Interviewer: The surface this binder covers is mostly a patch of strands, bordered by a loop and a stretch of helix. The target comes from membrane-associated guanylate kinase, WW and PDZ domain-containing protein 3-like, and the binder is a nanobody, numbered sequentially along its chain.

Target: PNTRDLDVFLRKQESGFGFRVLGGDGPDQSIYIGAIIPLGAAEKDGRLRAADELMCIDGIPVRGKSHKQVLDLMTTAARNGHVLLTVRRKIFCE

Starting nanobody: QVQLVESGGGLVQAGGSLRLSCAASGSISSARFVGWYRQAPGKQRELVAAIFNGVITAYADSVKGRFTLSRDNAKNTVYLQMNSLKPEDTAVYYCNVRLDGWYWGQGTQVTVSS

A model of the two together, with the target as the first chain:
């Protein structure tokens, strides 16, 4: 199946970046966007979608990182007030 | 395909300044992201300064007011001016760019003595 990568830049709001992640149960497990929080930064931006695979946080690959390491990357992004996400999305042709 | 090479690192006393350069082997004028990162031993690499989508410049709170990111598209070079350096700024500094992929430099060491 075809995929494409998208870069999504978000500024933090009072509620954070407005998305939740799922997955990452082990070193080979993918991390996905699990939910887009209503009225949050990600929803207002409009580009991020549930089921997008998270590839990079601020240019730093998440593949092979522990859950704690990914949380630390998101904490750093939150402290900075912004984040650049790179996500991979499946593209379906008809 | 773009190669990035950082330079300008070194040993400096606290309060001093350094200017890092990141020379690209090709055009970076269309890069969607240009960033400077640092990594201290035993820690994850962290973003310190960036240009998003060519127009939005952002800095980590820990360096805001002290570091200035700039670029010279004619020379395909990105700079990080670091003033009022502190020992906690000690790290290997990397640049990267987002073009058709992510391109990273090899890094340049900055050591700030107290």
């Amino acid at each position: 199946p075809n995929t494409r990568d998208l870069d999504v830049f978000l500024r933090k709001q009072e509620s954070g970046f407005g998305f939740r992640v799922l997955g990452g149960d082990g070193p080979d497990q993918s991390i996905y966007i699990g939910a887009i929080i209503p009225l949050g930064a990600a929803e207002k931006d409009g580009r991020l979608r549930a089921a997008d695979e998270l590839m990079c946080i601020d240019g730093i690959p998440v593949r092979g990182k522990s859950h704690k390491q990914v949380l630390d990357l998101m904490t750093t992004a939150a402290r900075n007030g912004h984040v650049l996400l790179t996500v991979r999305r499946k593209i379906f042709c008809e | 395909q773009v190669q990035l090479v950082e330079s300008g690192g070194g040993l400096v006393q606290a309060g001093g300044s350094l200017r890092l350069s990141c020379a690209a082997s090709g055009s970076i004028s269309s890069a969607r992201f240009v960033g400077w990162y640092r990594q201290a031993p035993g820690k994850q690499r962290e973003l310190v300064a960036a240009i998003f989508n060519g127009v939005i410049t952002a800095y980590a709170d820990s360096v805001k007011g002290r570091f200035t990111l700039s670029r010279d598209n004619a020379k395909n070079t990105v700079y990080l001016q670091m003033n009022s350096l502190k020992p906690e700024d000690t790290a290997v500094y990397y640049c990267n760019v987002r073009l058709d992929g992510w391109y990273w430099g090899q890094g340049t060491q900055v050591t700030v003595s107290s």

What does that surface offer?

Designer: The target's strands present hydrophobic Phe9 and Leu84, along with His82 and acidic Asp7. The loop carries Asp58 and the helix Asn80. All structures and outcomes here come from computation, not experiment.

Interviewer: Is A58P+R98L bad news for binding?

Designer: Yes, it is predicted to bind far worse, with no reliable placement on the target. The binder's Ala58 in CDR2 touches target His82, and its Arg98 in CDR3 forms a salt bridge with target Asp7. Leucine removes that charge and proline constrains the backbone, so either could be responsible.

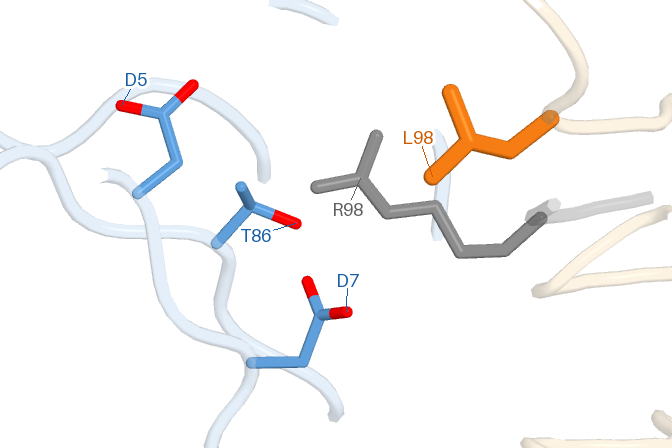
R98L near target Asp5, Asp7 and Thr86, with the old side chain gray, the new one orange and target residues blue. Throughout, dashed lines are the polar contacts of just the one model drawn; only those that persist from model to model count as bonds in the text.

Interviewer: Consider F52Y. Does it raise, lower or preserve binding?

Designer: It raises predicted binding and becomes the best design so far. This CDR2 ring still lies against the target's Phe9, His82 and Leu84, and now also reaches Val83 and hydrogen-bonds to Asp58. The hydroxyl apparently adds a polar anchor without sacrificing hydrophobic contact.

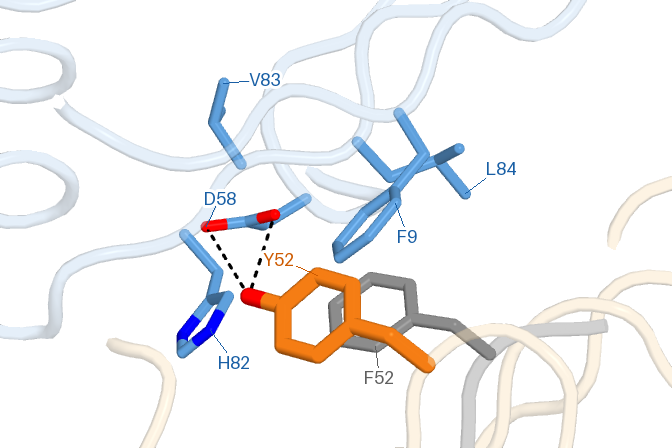
F52Y among target Phe9, Asp58, His82, Val83 and Leu84.

Interviewer: How does Y52N change affinity?

Designer: It is expected to lower it sharply, and no dependable complex emerges. Asparagine can hydrogen-bond, but is probably too short and polar to span the target's Phe9, Leu84 and Asp58 as tyrosine does.

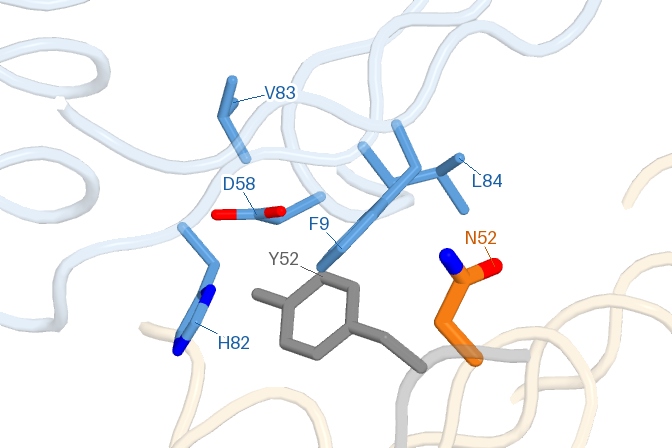
Y52N beside target Phe9, Asp58, His82, Val83 and Leu84.

Interviewer: True or false: Y52I and the best design so far bind about equally.

Designer: False; the candidate is predicted to be much weaker, and its position is uncertain. Isoleucine is hydrophobic but lacks both ring and hydroxyl, suggesting that the patch around target Phe9 needs a particular shape too.

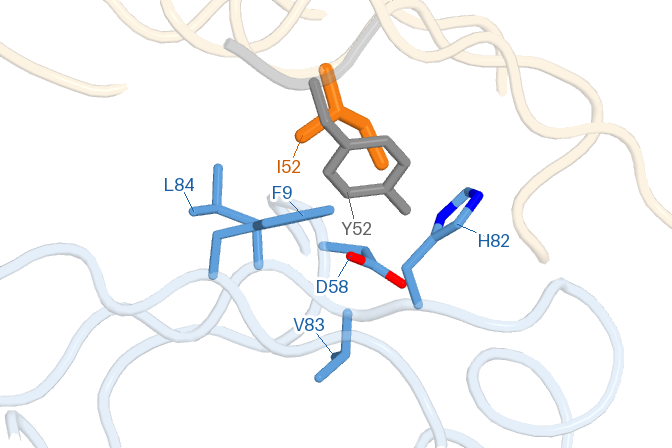
Y52I with target Phe9, Asp58, His82, Val83 and Leu84.

Interviewer: Rank R32K+A58I against the best design so far.

Designer: The candidate appears stronger in the model, and both changes carry forward. In CDR1, Lys32 keeps arginine's salt bridge to target Asp7 and also nestles against it. The binder's Ile58 rests on target Asn80, which alanine only grazed. Elsewhere, binder Arg98 gains contact with target Leu84, while framework Leu47 loses target Asp58. This comparison cannot divide the credit.

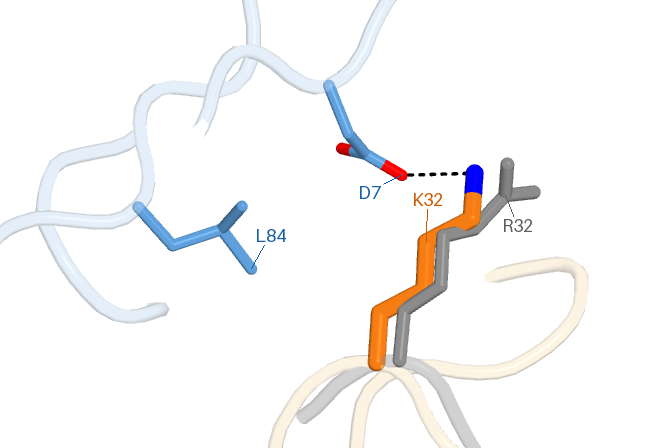
R32K near target Asp7 and Leu84.

Interviewer: Is R98K likely to strengthen binding?

Designer: No, the prediction is a large loss. Lysine retains the salt bridge to target Asp7 but gives up contact with Leu84. Charge alone seems insufficient here, and arginine's longer reach and flat tip may let it serve both partners.

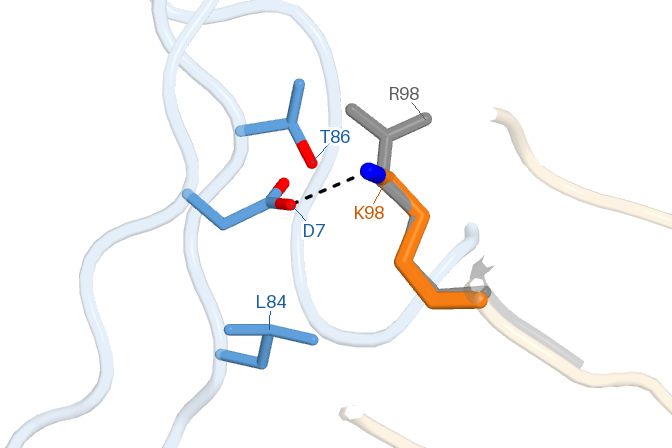
R98K near target Asp7, Leu84 and Thr86.

Interviewer: Would F33L+R98K be bad news?

Designer: Yes, computed binding falls a long way. In CDR1, Leu33 keeps phenylalanine's contact with target Leu84 but not Asp58, and binder Lys98 again misses Leu84. Since R98K alone is so costly, this says little about the leucine.

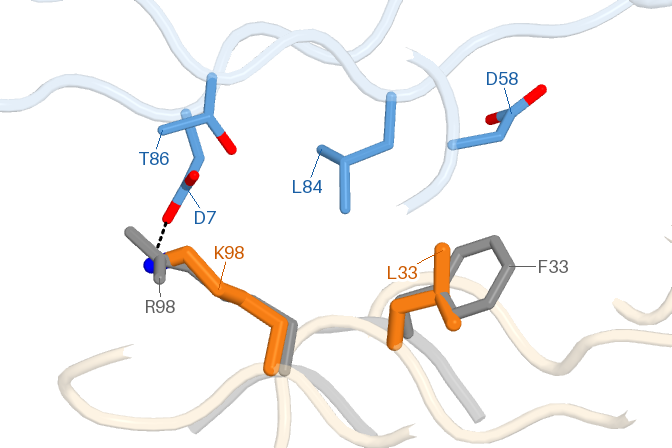
R98K and F33L with target Asp7, Asp58, Leu84 and Thr86.

Interviewer: Does N53K+R98N raise, lower or preserve binding?

Designer: It lowers predicted binding greatly, leaving no trustworthy arrangement. The binder's Asn53 in CDR2 only brushes target Phe9, whereas its Arg98 holds Asp7 and Leu84. Short, neutral asparagine at 98 is the likelier cause, though the changes are not separated.

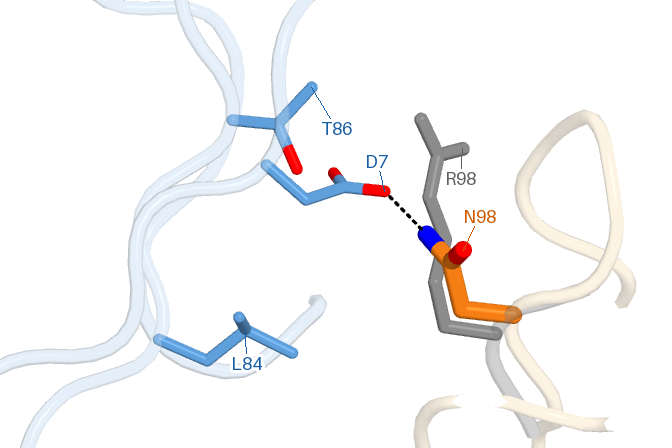
R98N near target Asp7, Leu84 and Thr86.

Interviewer: What does I56P do to affinity?

Designer: It is expected to reduce it heavily. The binder's Ile56 in CDR2 covers target Phe9 and His82, while proline holds neither consistently. Binder Val55 picks up Phe9, but Arg98 loses target Leu84. Proline may both remove a hydrophobic cover and distort the loop.

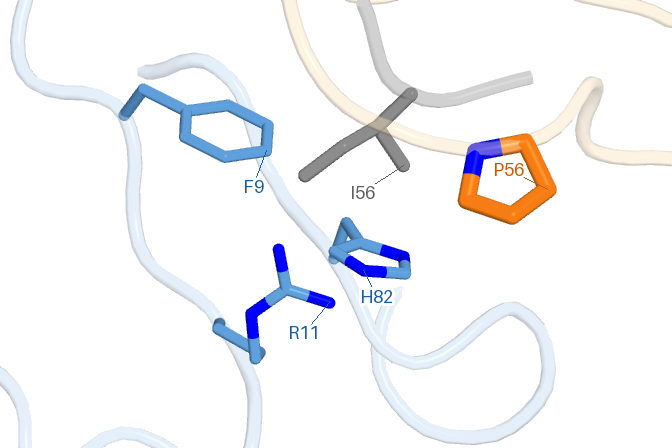
I56P beside target Phe9, Arg11 and His82.

Interviewer: True or false: F33L+W102Y binds about as well as the best design so far.

Designer: False; it is predicted to bind far better, and both changes are kept. Binder Leu33 matches phenylalanine's contacts with target Asp58 and Leu84. In CDR3, Tyr102 keeps tryptophan's contacts with target Cys56 and Gly59 and its hydrogen bond to Thr86. It leaves Asp58 and Leu84 and settles against Thr86. In the framework, Gln44 gains a hydrogen bond to target Lys65, and Leu47 regains target Asp58. The smaller side chains may let the nanobody seat better, but neither can be credited alone.

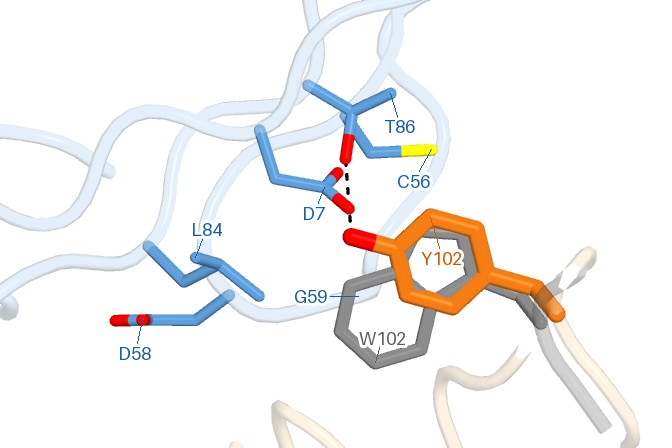
W102Y among target Asp7, Cys56, Asp58, Gly59, Leu84 and Thr86.

Interviewer: Which binds more strongly, Y52F+Y102F or the best design so far?

Designer: The best design so far, by a wide computed margin. Removing the hydroxyls costs the hydrogen bonds to target Asp58 and Thr86, and binder Phe52 also loses target Val83 and Leu84. The earlier F52Y result supports a role for the hydroxyl at 52, while the share of 102 is unresolved.

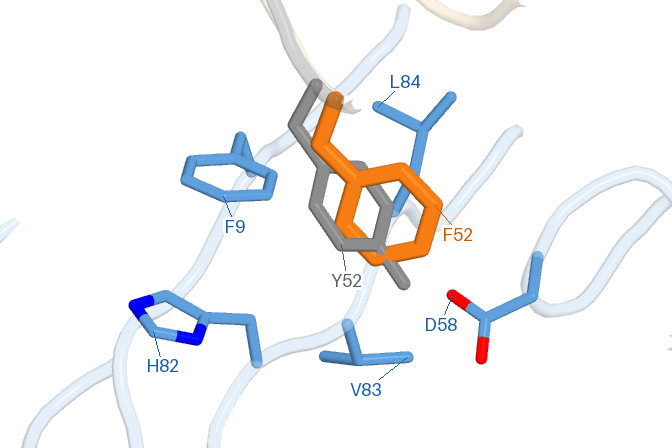
Y52F with target Phe9, Asp58, His82, Val83 and Leu84.

Interviewer: Is I56Q+I58H likely to strengthen binding?

Designer: No, modelled binding is much weaker. Binder Gln56 keeps target Phe9 and hydrogen-bonds to Arg11, but loses His82. Binder His58 trades target Asn80 for a hydrogen bond to His82. The binder's Tyr52 and Arg98 also slip off target Val83 and Leu84, respectively. The new polar bonds apparently cannot repay the lost packing.

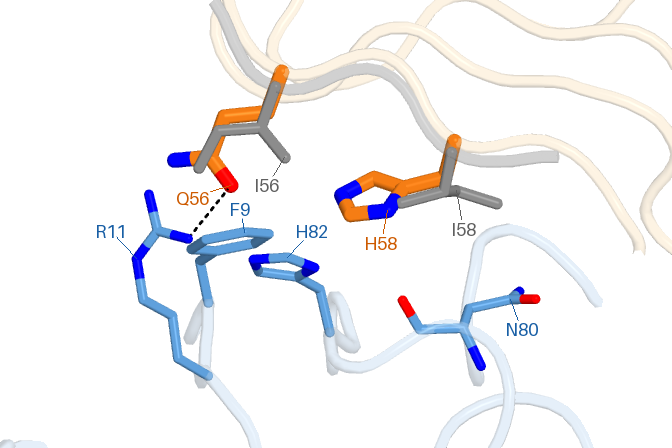
I56Q and I58H near target Phe9, Arg11, Asn80 and His82.

Interviewer: Is Y102S bad news?

Designer: Yes, very bad in the prediction, with no convincing binding mode. Serine retains a hydroxyl, but probably cannot reach target Thr86 or cover Cys56 and Gly59 without the ring.

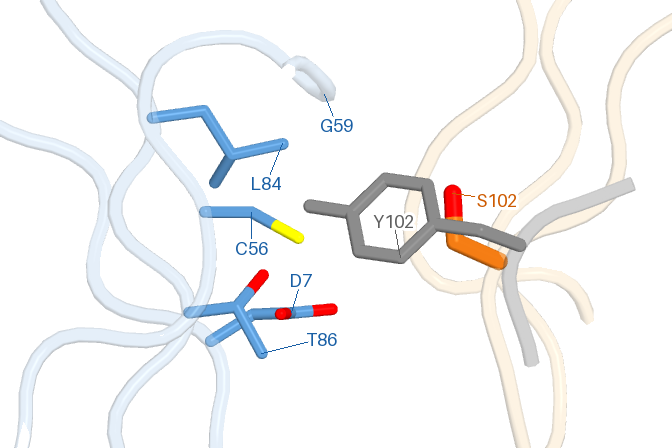
Y102S with target Asp7, Cys56, Gly59, Leu84 and Thr86.

Interviewer: Consider L33A+V55G. Does binding rise, fall or hold?

Designer: It is predicted to fall steeply, and the complex is poorly defined. Alanine at binder position 33 may leave a gap over target Asp58 and Leu84. Binder Val55 has no lasting target contact, but glycine there could loosen CDR2, so both remain suspects.

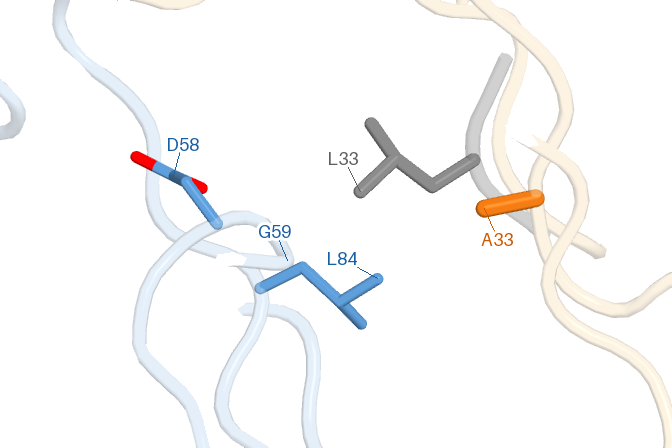
L33A near target Asp58, Gly59 and Leu84.

Interviewer: How does R98D affect affinity?

Designer: It is expected to cut it drastically, with no reliable docking. An acid replaces the partner of target Asp7, presumably turning attraction into repulsion, and is probably too short for Leu84.

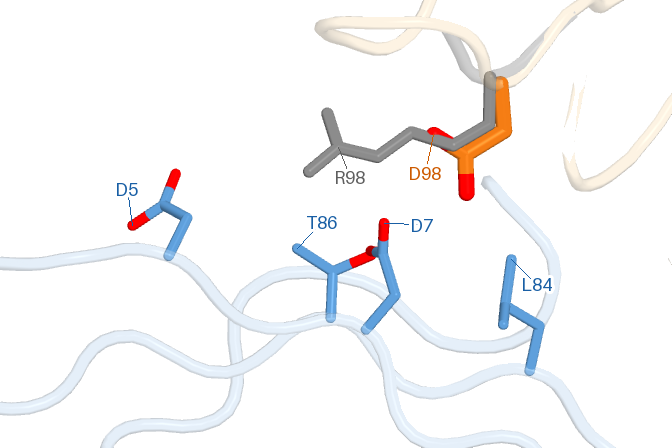
R98D laid onto the earlier design's pose, near target Asp5, Asp7, Leu84 and Thr86.

Interviewer: True or false: I58A leaves binding about the same.

Designer: False; predicted binding is far worse. Alanine only skims target Asn80, and the framework's Asp61 loses its salt bridge to target Arg79. This single change suggests that isoleucine's bulk steadies the binder against the helix.

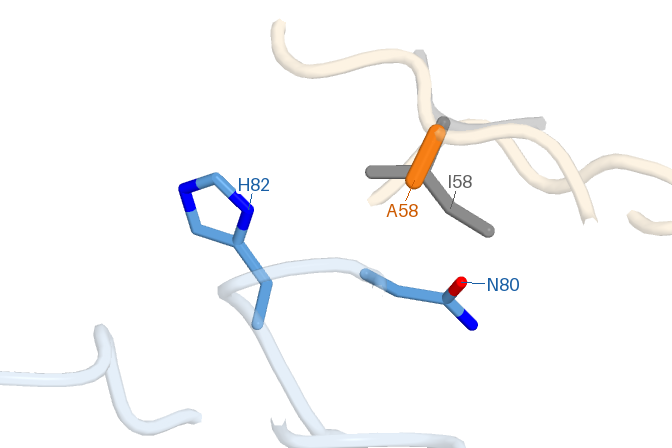
I58A beside target Asn80 and His82.

Interviewer: Rank S30N+T57E against the best design so far.

Designer: The candidate is computed to be weaker. Neither position, in CDR1 and CDR2, keeps a regular target contact before or after, so direct contacts don't explain it. The effect may be indirect, as binder Gln44 loses its bond to target Lys65 and Tyr52 loses packing with target Asp58 and Val83.

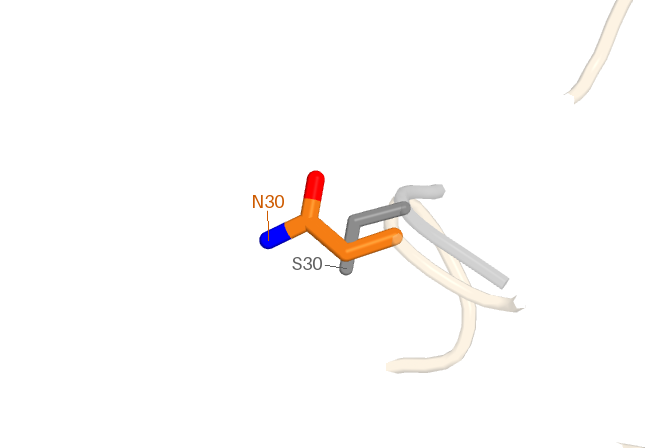
S30N, with no target residue close enough to be drawn.

Interviewer: Is L33H+Y52L likely to strengthen binding?

Designer: No, it is predicted to weaken it severely, without a credible placement. Histidine brings polarity beside target Leu84, while leucine at 52 gives up the ring and the hydrogen bond to target Asp58. The latter fits the other aromatic losses at 52, though histidine may contribute.

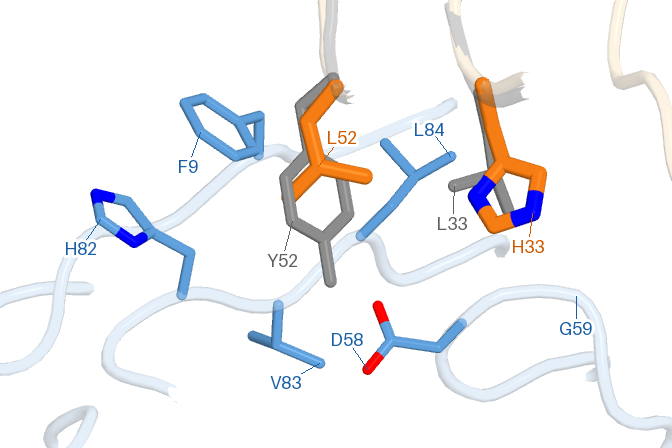
Y52L and L33H laid onto the earlier design's pose, with target Phe9, Asp58, Gly59, His82, Val83 and Leu84.

Interviewer: Is I58N+Y59K bad news?

Designer: Yes, a large drop is predicted. Binder Asn58 no longer holds target Asn80, which binder position 59 only grazes with either side chain. The binder's Tyr52 and Arg98 also lose target Val83 and Leu84, respectively. Losing isoleucine is a plausible cause, given I58A, but Y59K is not tested alone.

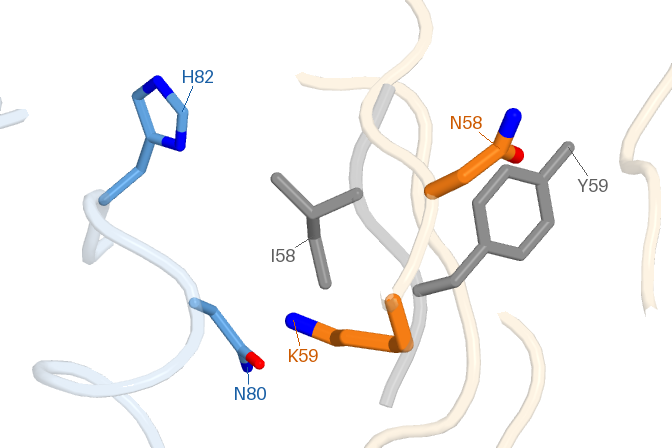
I58N and Y59K near target Asn80 and His82.

Interviewer: Which design is best overall?

Designer: The one carrying R32K+F33L+F52Y+A58I+W102Y. It is predicted to bind far better than the start, with a confidently modelled interface.

Its sequence is: QVQLVESGGGLVQAGGSLRLSCAASGSISSAKLVGWYRQAPGKQRELVAAIYNGVITIYADSVKGRFTLSRDNAKNTVYLQMNSLKPEDTAVYYCNVRLDGYYWGQGTQVTVSS

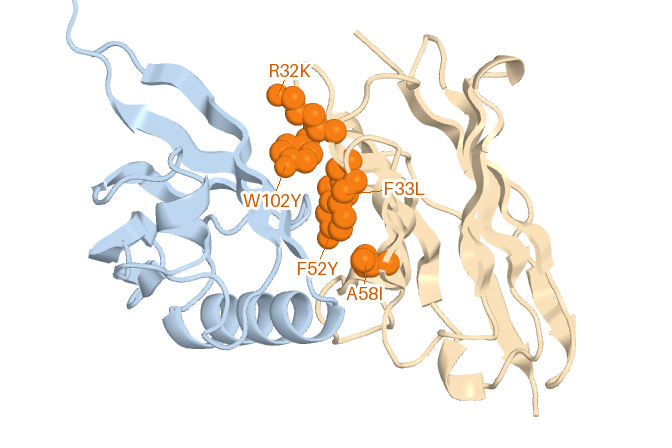
The whole final complex, with the target pale blue, the binder pale orange and side chains that differ from the start as orange spheres.

Interviewer: What does this target want from a binder?

Designer: The predictions favor tyrosine at binder position 52, covering target Phe9, His82, Val83 and Leu84 while bonding to Asp58. They favor arginine at 98, reaching both Asp7 and Leu84, and a ring at 102 over Cys56 and Gly59, with tyrosine bonding to Thr86.

Around these, the favored design has hydrophobic side chains: leucine at 33 against target Leu84, isoleucine at 56 over Phe9 and His82, and isoleucine at 58 against Asn80. Its Lys32 gives target Asp7 another positive partner. In the framework, Tyr37 bonds to the target's Asp58 backbone, Gln44 to its Lys65, and Asp61 pairs with its Arg79.

The predictions argue against losing the rings at 52 or 102, replacing Arg98 even with lysine, shrinking binder Ile58, putting proline at 56, or trading both isoleucines for polar side chains.